# Nanobody substitutions against an MmcQ/YjbR family protein

The target is an MmcQ/YjbR family DNA-binding protein from Mucilaginibacter.

Target sequence: MPNAYQTVNVLKLIRETLLPLPGTREGNRLGDIGFYIQKKLLCLLKADGETLSLYHHDRDILIAANPDIYYITPHFQNYPYVLVRLPLIADEELIPLLINAWKLKANKTQLKAFEMLTKPGA

Starting nanobody, numbered sequentially along the chain: QVQLVETGGGLVQAGGSLRLSCAASGSVSSINIMGWFRQAPGKEREFVATIRWRSGRTYYADSVKGRFTISRDNGKNMVYLQMHSLKPEDTAIYYCAATTRGRSLSRQTADYWGQGTQVTVSS

Here is the predicted structure of the unmutated complex.
């Protein structure tokens, strides 16, 4: 069983990264925690609290660069997701990947709203 | 600063067992995660196992699950790797590593490394 404090810490990071982004919501899926933009899946935190499936177009580059962290199973062979070993990935590497998954699924209106959120306020 | 020293490597027949030890000294109260990595000749250093210092939570590479156990002795600032059912493929230099920050320990996030101890598994 996953350590509750470890699971909460990585879940907190994912929530703090994705939920402020336009259109993002969290949902439970058979014990896994999914993050969506409307009905499109961005990532799925598996029930073990240690594995994240994450939408990504160039996963082979990630796997080649860091096979300890990134991998796929045969199920994902024709599917634009990569599996991430969360105990091994630094927050500074994970955060941009989460935002990238959102950007790849976001529509033009959502992207414009994102640009407004990232501008310095008046 | 933290110093890490590995002991317990050696030559063992396939199917055999070894126990590696890693002694931590110096600013050990700052350690967050400790773990073991290994490097076989001609290969990159790879993850084996980690243990979170306070919670005792462990995480293992798929290739060693069920055969290796990482554990700690907080009173002695020691981390152990108990290895069973050793295979020739387990032959490598084993390195102890530690990080003092964050929630992850990897080749990229490790703040401290030991000098390594050789494990050789003969067939």
């Amino acid at each position: 069983m996953p350590n509750a404090y470890q699971t909460v810490n990585v879940l907190k990071l994912i929530r703090e990264t994705l939920l402020p982004l336009p259109g993002t919501r969290e949902g439970n899926r058979l014990g896994d925690i999914g993050f969506y933009i409307q009905k499109k899946l961005l990532c799925l935190l598996k029930a073990d609290g240690e594995t994240l499936s994450l939408y990504h177009h160039d996963r082979d580059i990630l796997i080649a660069a860091n096979p300890d962290i990134y991998y796929i199973t045969p199920h994902f062979q024709n599917y634009p997701y990569v599996l991430v070993r969360l105990p091994l990935i630094a927050d500074e590497e994970l955060i941009p990947l989460l935002i990238n998954a959102w950007k790849l699924k976001a529509n033009k209106t959502q992207l414009k709203a994102f640009e407004m959120l990232t501008k310095p306020g008046a | 600063q933290v110093q890490l020293v590995e002991t317990g490597g050696g030559l063992v027949q396939a199917g055999g067992s070894l126990r590696l030890s890693c002694a931590a000294s110096g600013s050990v109260s700052s350690i967050n995660i400790m773990g073991w990595f290994r490097q076989a000749p001609g290969k990159e250093r790879e993850f084996v196992a980690t243990i979170r210092w306070r919670s005792g939570r462990t995480y293992y590479a798929d290739s060693v699950k069920g055969r290796f156990t990482i554990s700690r002795d907080n009173g002695k600032n020691m981390v152990y790797l108990q290895m069973h059912s050793l295979k020739p493929e387990d032959t490598a230099i084993y390195y102890c590593a530690a990080t003092t920050r964050g929630r992850s320990l990897s080749r990229q996030t490790a703040d401290y490394w030991g000098q390594g101890t050789q494990v050789t598994v003969s067939s």

All structures and outcomes here are computed predictions, not measurements.

## R57N/Y59K

With R57N/Y59K, binding is expected to fall sharply relative to the starting design, the first incumbent. In the binder's CDR2, R57 forms a salt bridge with target E50, and Y59 rests against target E50, R85, P87 and L88. The mutant cannot be placed reliably, plausibly because it gives up both a charge pair and a broad aromatic surface.

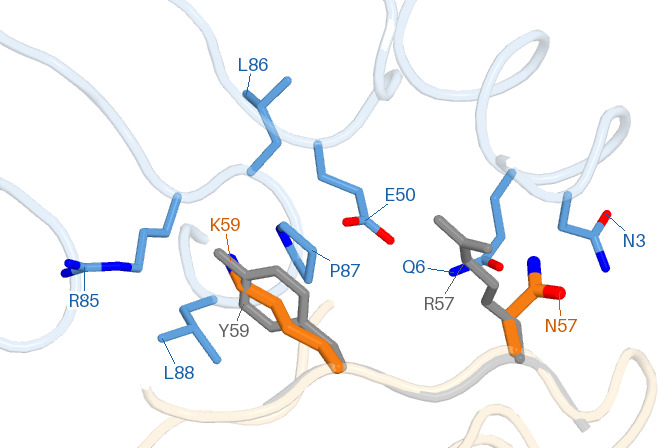
R57N/Y59K near target E50, R85, P87 and L88, with old side chains gray, new ones orange and target residues blue. The close-ups each come from a single predicted structure, whose polar contacts are dashed; some don't hold up in repeat predictions, and the text doesn't count them.

## L105F/Q108N

The L105F/Q108N mutant looks like a better binder than the incumbent in the model. The pose shifts, and CDR3 position 105 moves its backbone hydrogen bond from target P87 to L88, which the new phenylalanine also lies against. The shorter N108 bonds to the backbone of target A65, whereas Q108 bonded to N66.

Elsewhere, binder R52 and S104 gain hydrogen bonds, and binder E46 leaves the like-charged target D68. These changes may outweigh the lost salt bridge between binder D62 and target R85. Both substitutions carry forward.

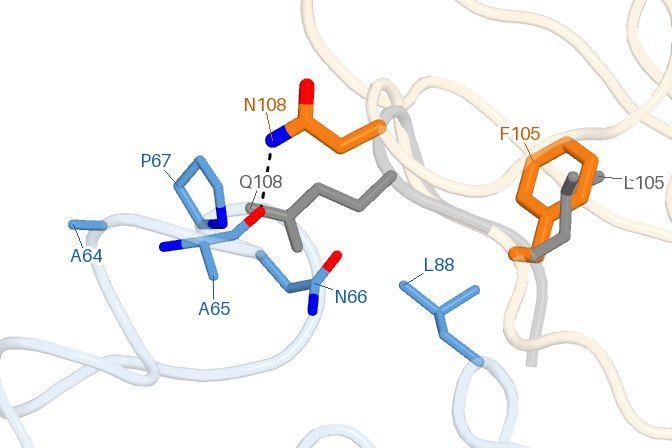
L105F/Q108N beside target A65, N66 and L88.

## T100N/G102R

Predicted binding improves after T100N/G102R. CDR3 position 100 makes no lasting contact before or after, and position 102 trades glancing contact with target A90 and E92 for a brush with Q6.

The explanation may lie in another pose shift: binder R101 gains a salt bridge with target E92, and binder D62 regains target R85. The recently acquired R52 and S104 hydrogen bonds disappear, and E46 again approaches target D68. This mutant becomes the incumbent.

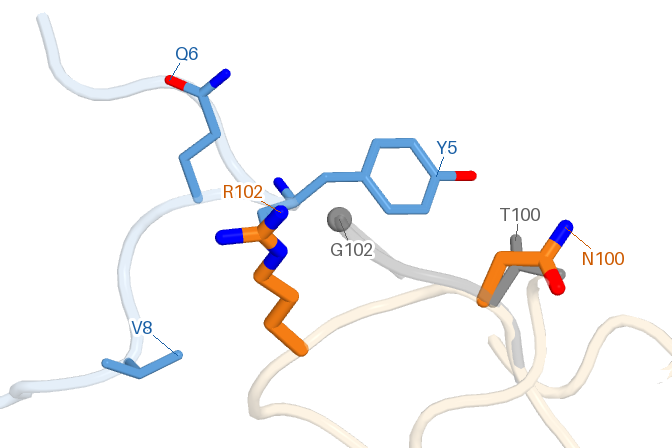
T100N/G102R with target Y5, Q6 and V8.

## R101K/T109V

Checked in silico, R101K/T109V looks like a major downgrade. The binder adopts a different pose, losing the salt bridge from R101 to target E92 and the faint contact from T109 to target A90. Neither new CDR3 residue engages the target steadily. Lysine keeps the charge, so arginine's reach and hydrogen-bonding geometry may matter.

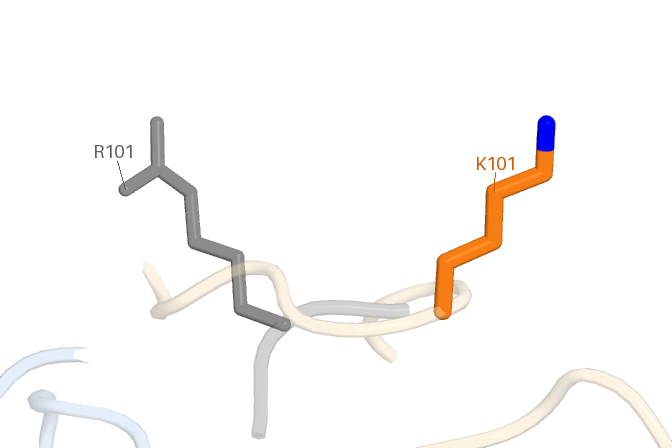
R101K, with no target residue near enough to draw.

## Y59N/S104T/F105H

The Y59N/S104T/F105H mutant is predicted to bind far less strongly than the incumbent, and its position on the target is uncertain. Asparagine removes the binder's ring beside target P87 and L88. Threonine adds a branch where S104 fits against target I89 and A90, and histidine makes position 105, now backbone-bonded to target P87, more polar. Any of these could contribute.

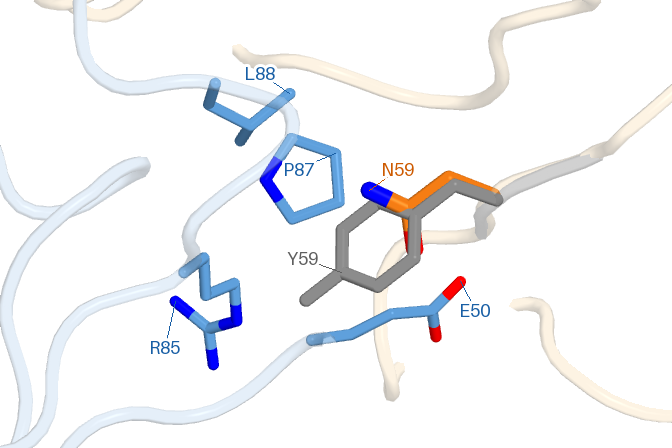
Y59N beside target E50, R85, P87 and L88.

## R57K/F105N/D111A

R57K/F105N/D111A is computed to bind much more weakly than the incumbent, with no dependable binding mode. Lysine retains the charge facing target E50, and binder D111 has no steady target contact to lose. The polar N105 may poorly support the CDR3 backbone bond to target P87, although D111A could also disturb the loop.

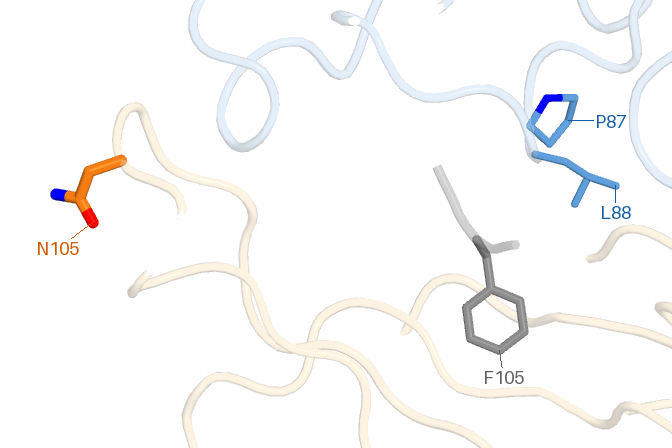
F105N beside target P87 and L88.

## S104K/S106W

With S104K/S106W, binding is expected to drop steeply, and the model settles on no clear arrangement. Binder S104 sits against target I89 and A90, while S106 grazes target I69 and L88. Much larger side chains probably crowd this close approach of CDR3.

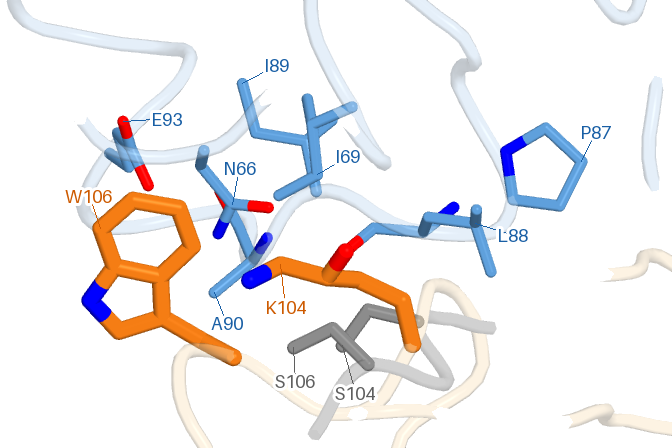
S104K/S106W near target I69, L88, I89 and A90.

## V28T/R57K/F105L

The V28T/R57K/F105L mutant looks like a better binder than the incumbent by prediction. CDR1 position 28 remains without steady contact, K57 preserves the salt bridge with target E50, and the restored L105 keeps the backbone bond to target P87.

Binder S104 and S106 now settle against target L88, and S104 gains a hydrogen bond to the target I89 backbone while losing contact with A90. Leucine may let the loop seat more closely, but its effect is not isolated. All three substitutions carry forward.

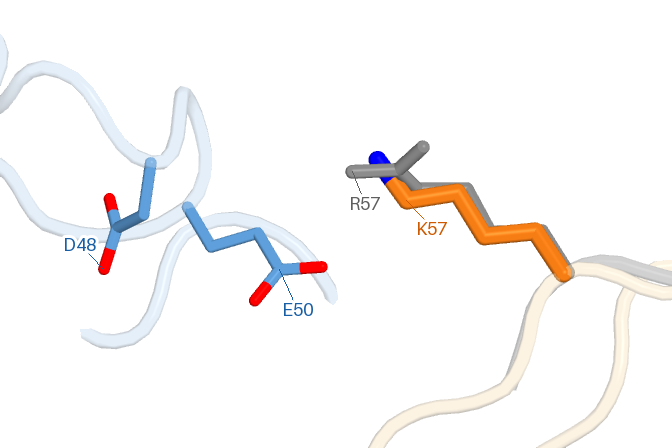
R57K near target D48 and E50.

## R102T/L105Y/R107V

Modelled binding is greatly reduced after R102T/L105Y/R107V, and no trustworthy complex emerges. In the incumbent's CDR3, R102 lies against target Q6 and V8, and R107 hydrogen-bonds to the target A65 backbone. Threonine and valine probably cannot reach these partners, while tyrosine adds bulk and a hydroxyl at position 105.

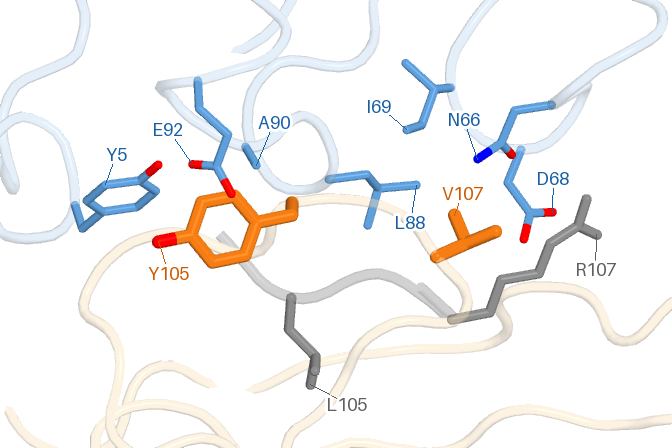
L105Y/R107V near target N66, D68, I69 and L88.

## N108F/T109G

In silico, N108F/T109G looks like a downgrade. Binder F108 makes fuller contact with target N66 than asparagine does, while G109 loses threonine's light touch on target A90. These small changes do not clearly explain the decline, though glycine may loosen CDR3.

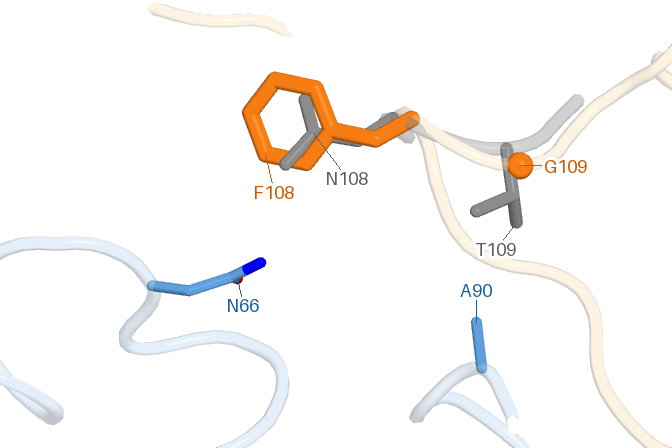
N108F/T109G beside target N66 and A90.

## Y59R/R103V/S106N

The Y59R/R103V/S106N mutant is predicted to bind far less strongly than the incumbent and cannot be positioned with confidence. Binder R103 lies along target V8 and V10, hydrogen-bonds to the backbone of L86 and I89, and forms a salt bridge with D91. Valine offers neither that length nor those polar interactions. The binder also loses the Y59 ring and enlarges S106 beside target L88.

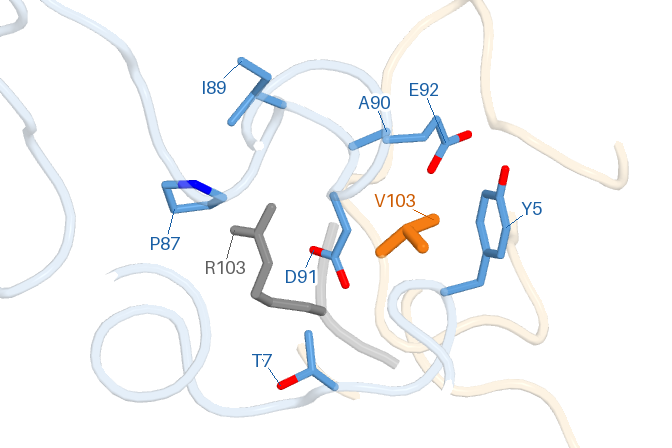
R103V near target I89, A90 and D91.

## Y59T/L105T/S106R

Y59T/L105T/S106R is computed to bind much more weakly than the incumbent, with its placement unresolved. T59 probably cannot cover the target surface around P87 and L88 as tyrosine does. In CDR3, the polar, branched T105 may upset the backbone bond to target P87, and R106 brings bulk and charge toward the hydrophobic L88.

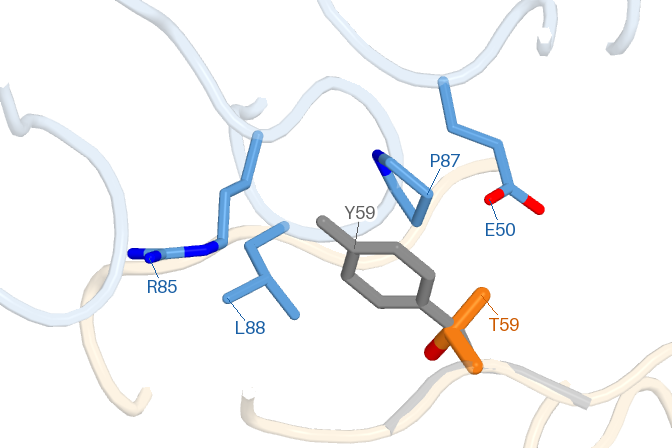
Y59T beside target E50, R85, P87 and L88.

## K57R/R103K

With K57R/R103K, binding is expected to fall sharply, and no reliable complex is found. Binder R57 pairs with target E50 in earlier incumbents, making R103K the likelier cause. Lysine could still pair with target D91, but it lacks the forked guanidinium group suited to bonding the L86 and I89 backbone as well.

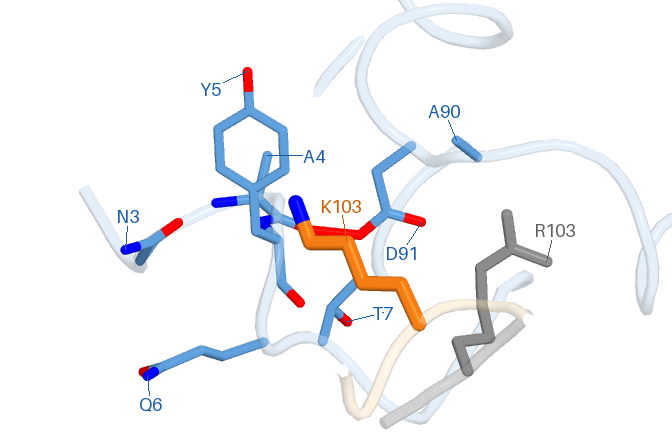
R103K near target Y5, A90 and D91.

## R103L/S104D

The R103L/S104D mutant looks far worse than the incumbent in the model, which leaves its docking uncertain. Leucine keeps hydrophobic character but cannot supply the binder's side-chain hydrogen bonds or its salt bridge with target D91. Aspartate introduces a probably unwelcome charge where S104 meets target L88 and the I89 backbone.

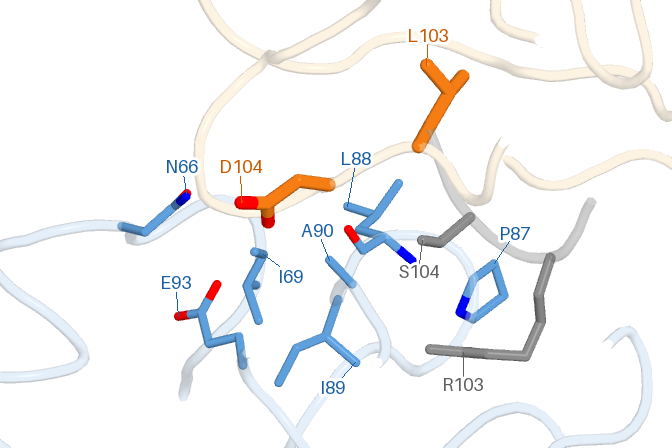
R103L/S104D near target L88, I89 and A90.

## T58R/R103Y/L105Y

Predicted binding is severely reduced after T58R/R103Y/L105Y, without a well-defined pose. Binder T58 only skims target E50, and any attraction from arginine there appears insufficient. Y103 cannot form the salt bridge with target D91, and Y105 may disturb the backbone bond to target P87.

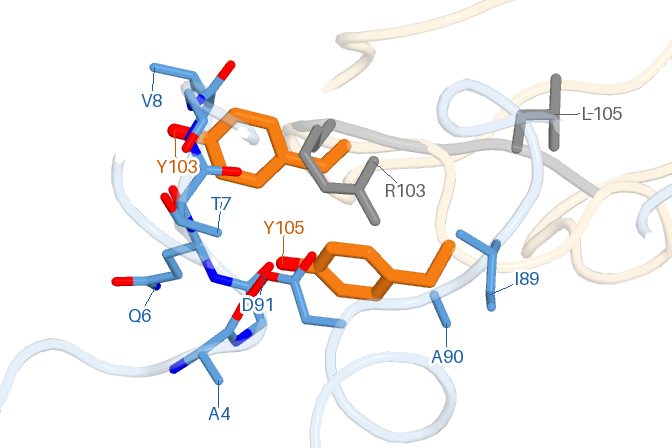
R103Y/L105Y near target V8, I89 and D91.

## The final design and what the target favors

The best design is V28T/R57K/T100N/G102R/Q108N relative to the start, with leucine restored at 105. It is predicted to bind far better than the starting nanobody, through a confidently modelled interface.

Final sequence: QVQLVETGGGLVQAGGSLRLSCAASGSTSSINIMGWFRQAPGKEREFVATIRWRSGKTYYADSVKGRFTISRDNGKNMVYLQMHSLKPEDTAIYYCAATNRRRSLSRNTADYWGQGTQVTVSS

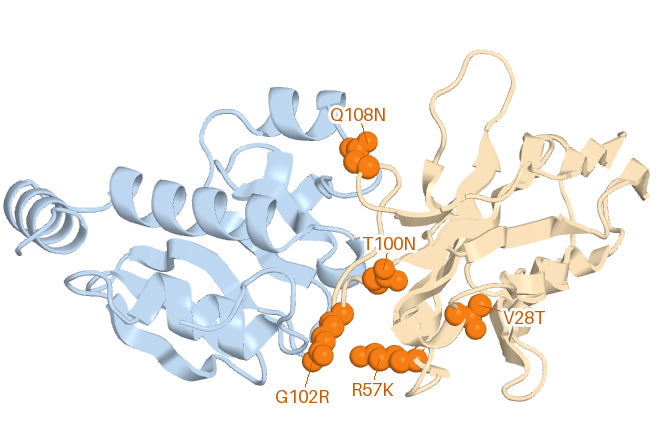
The final complex, with the target pale blue, the binder pale orange and side chains that differ from the start as orange spheres.

The predictions favor a binder that closely follows the target stretch from R85 to E92. Arginine at binder position 103 appears central, combining hydrophobic contact, backbone hydrogen bonds and a salt bridge with target D91. Binder Y59 supplies an aromatic surface against target P87 and L88, and framework F47 also contacts L88. Every mutant replacing R103 or Y59 fares far worse, though always with other substitutions present.

Within CDR3, the models favor small serines at 104 and 106 and leucine or phenylalanine at 105. Around this core, they favor lysine or arginine at binder position 57 for target E50, D62 for target R85, and R101 for target E92. Binder R102 and R107 extend the interface to target Q6, V8 and A65.

The predictions argue against bulk or charge at 104 and 106, polar side chains at 105, and assuming that lysine can replace arginine at 101 or 103.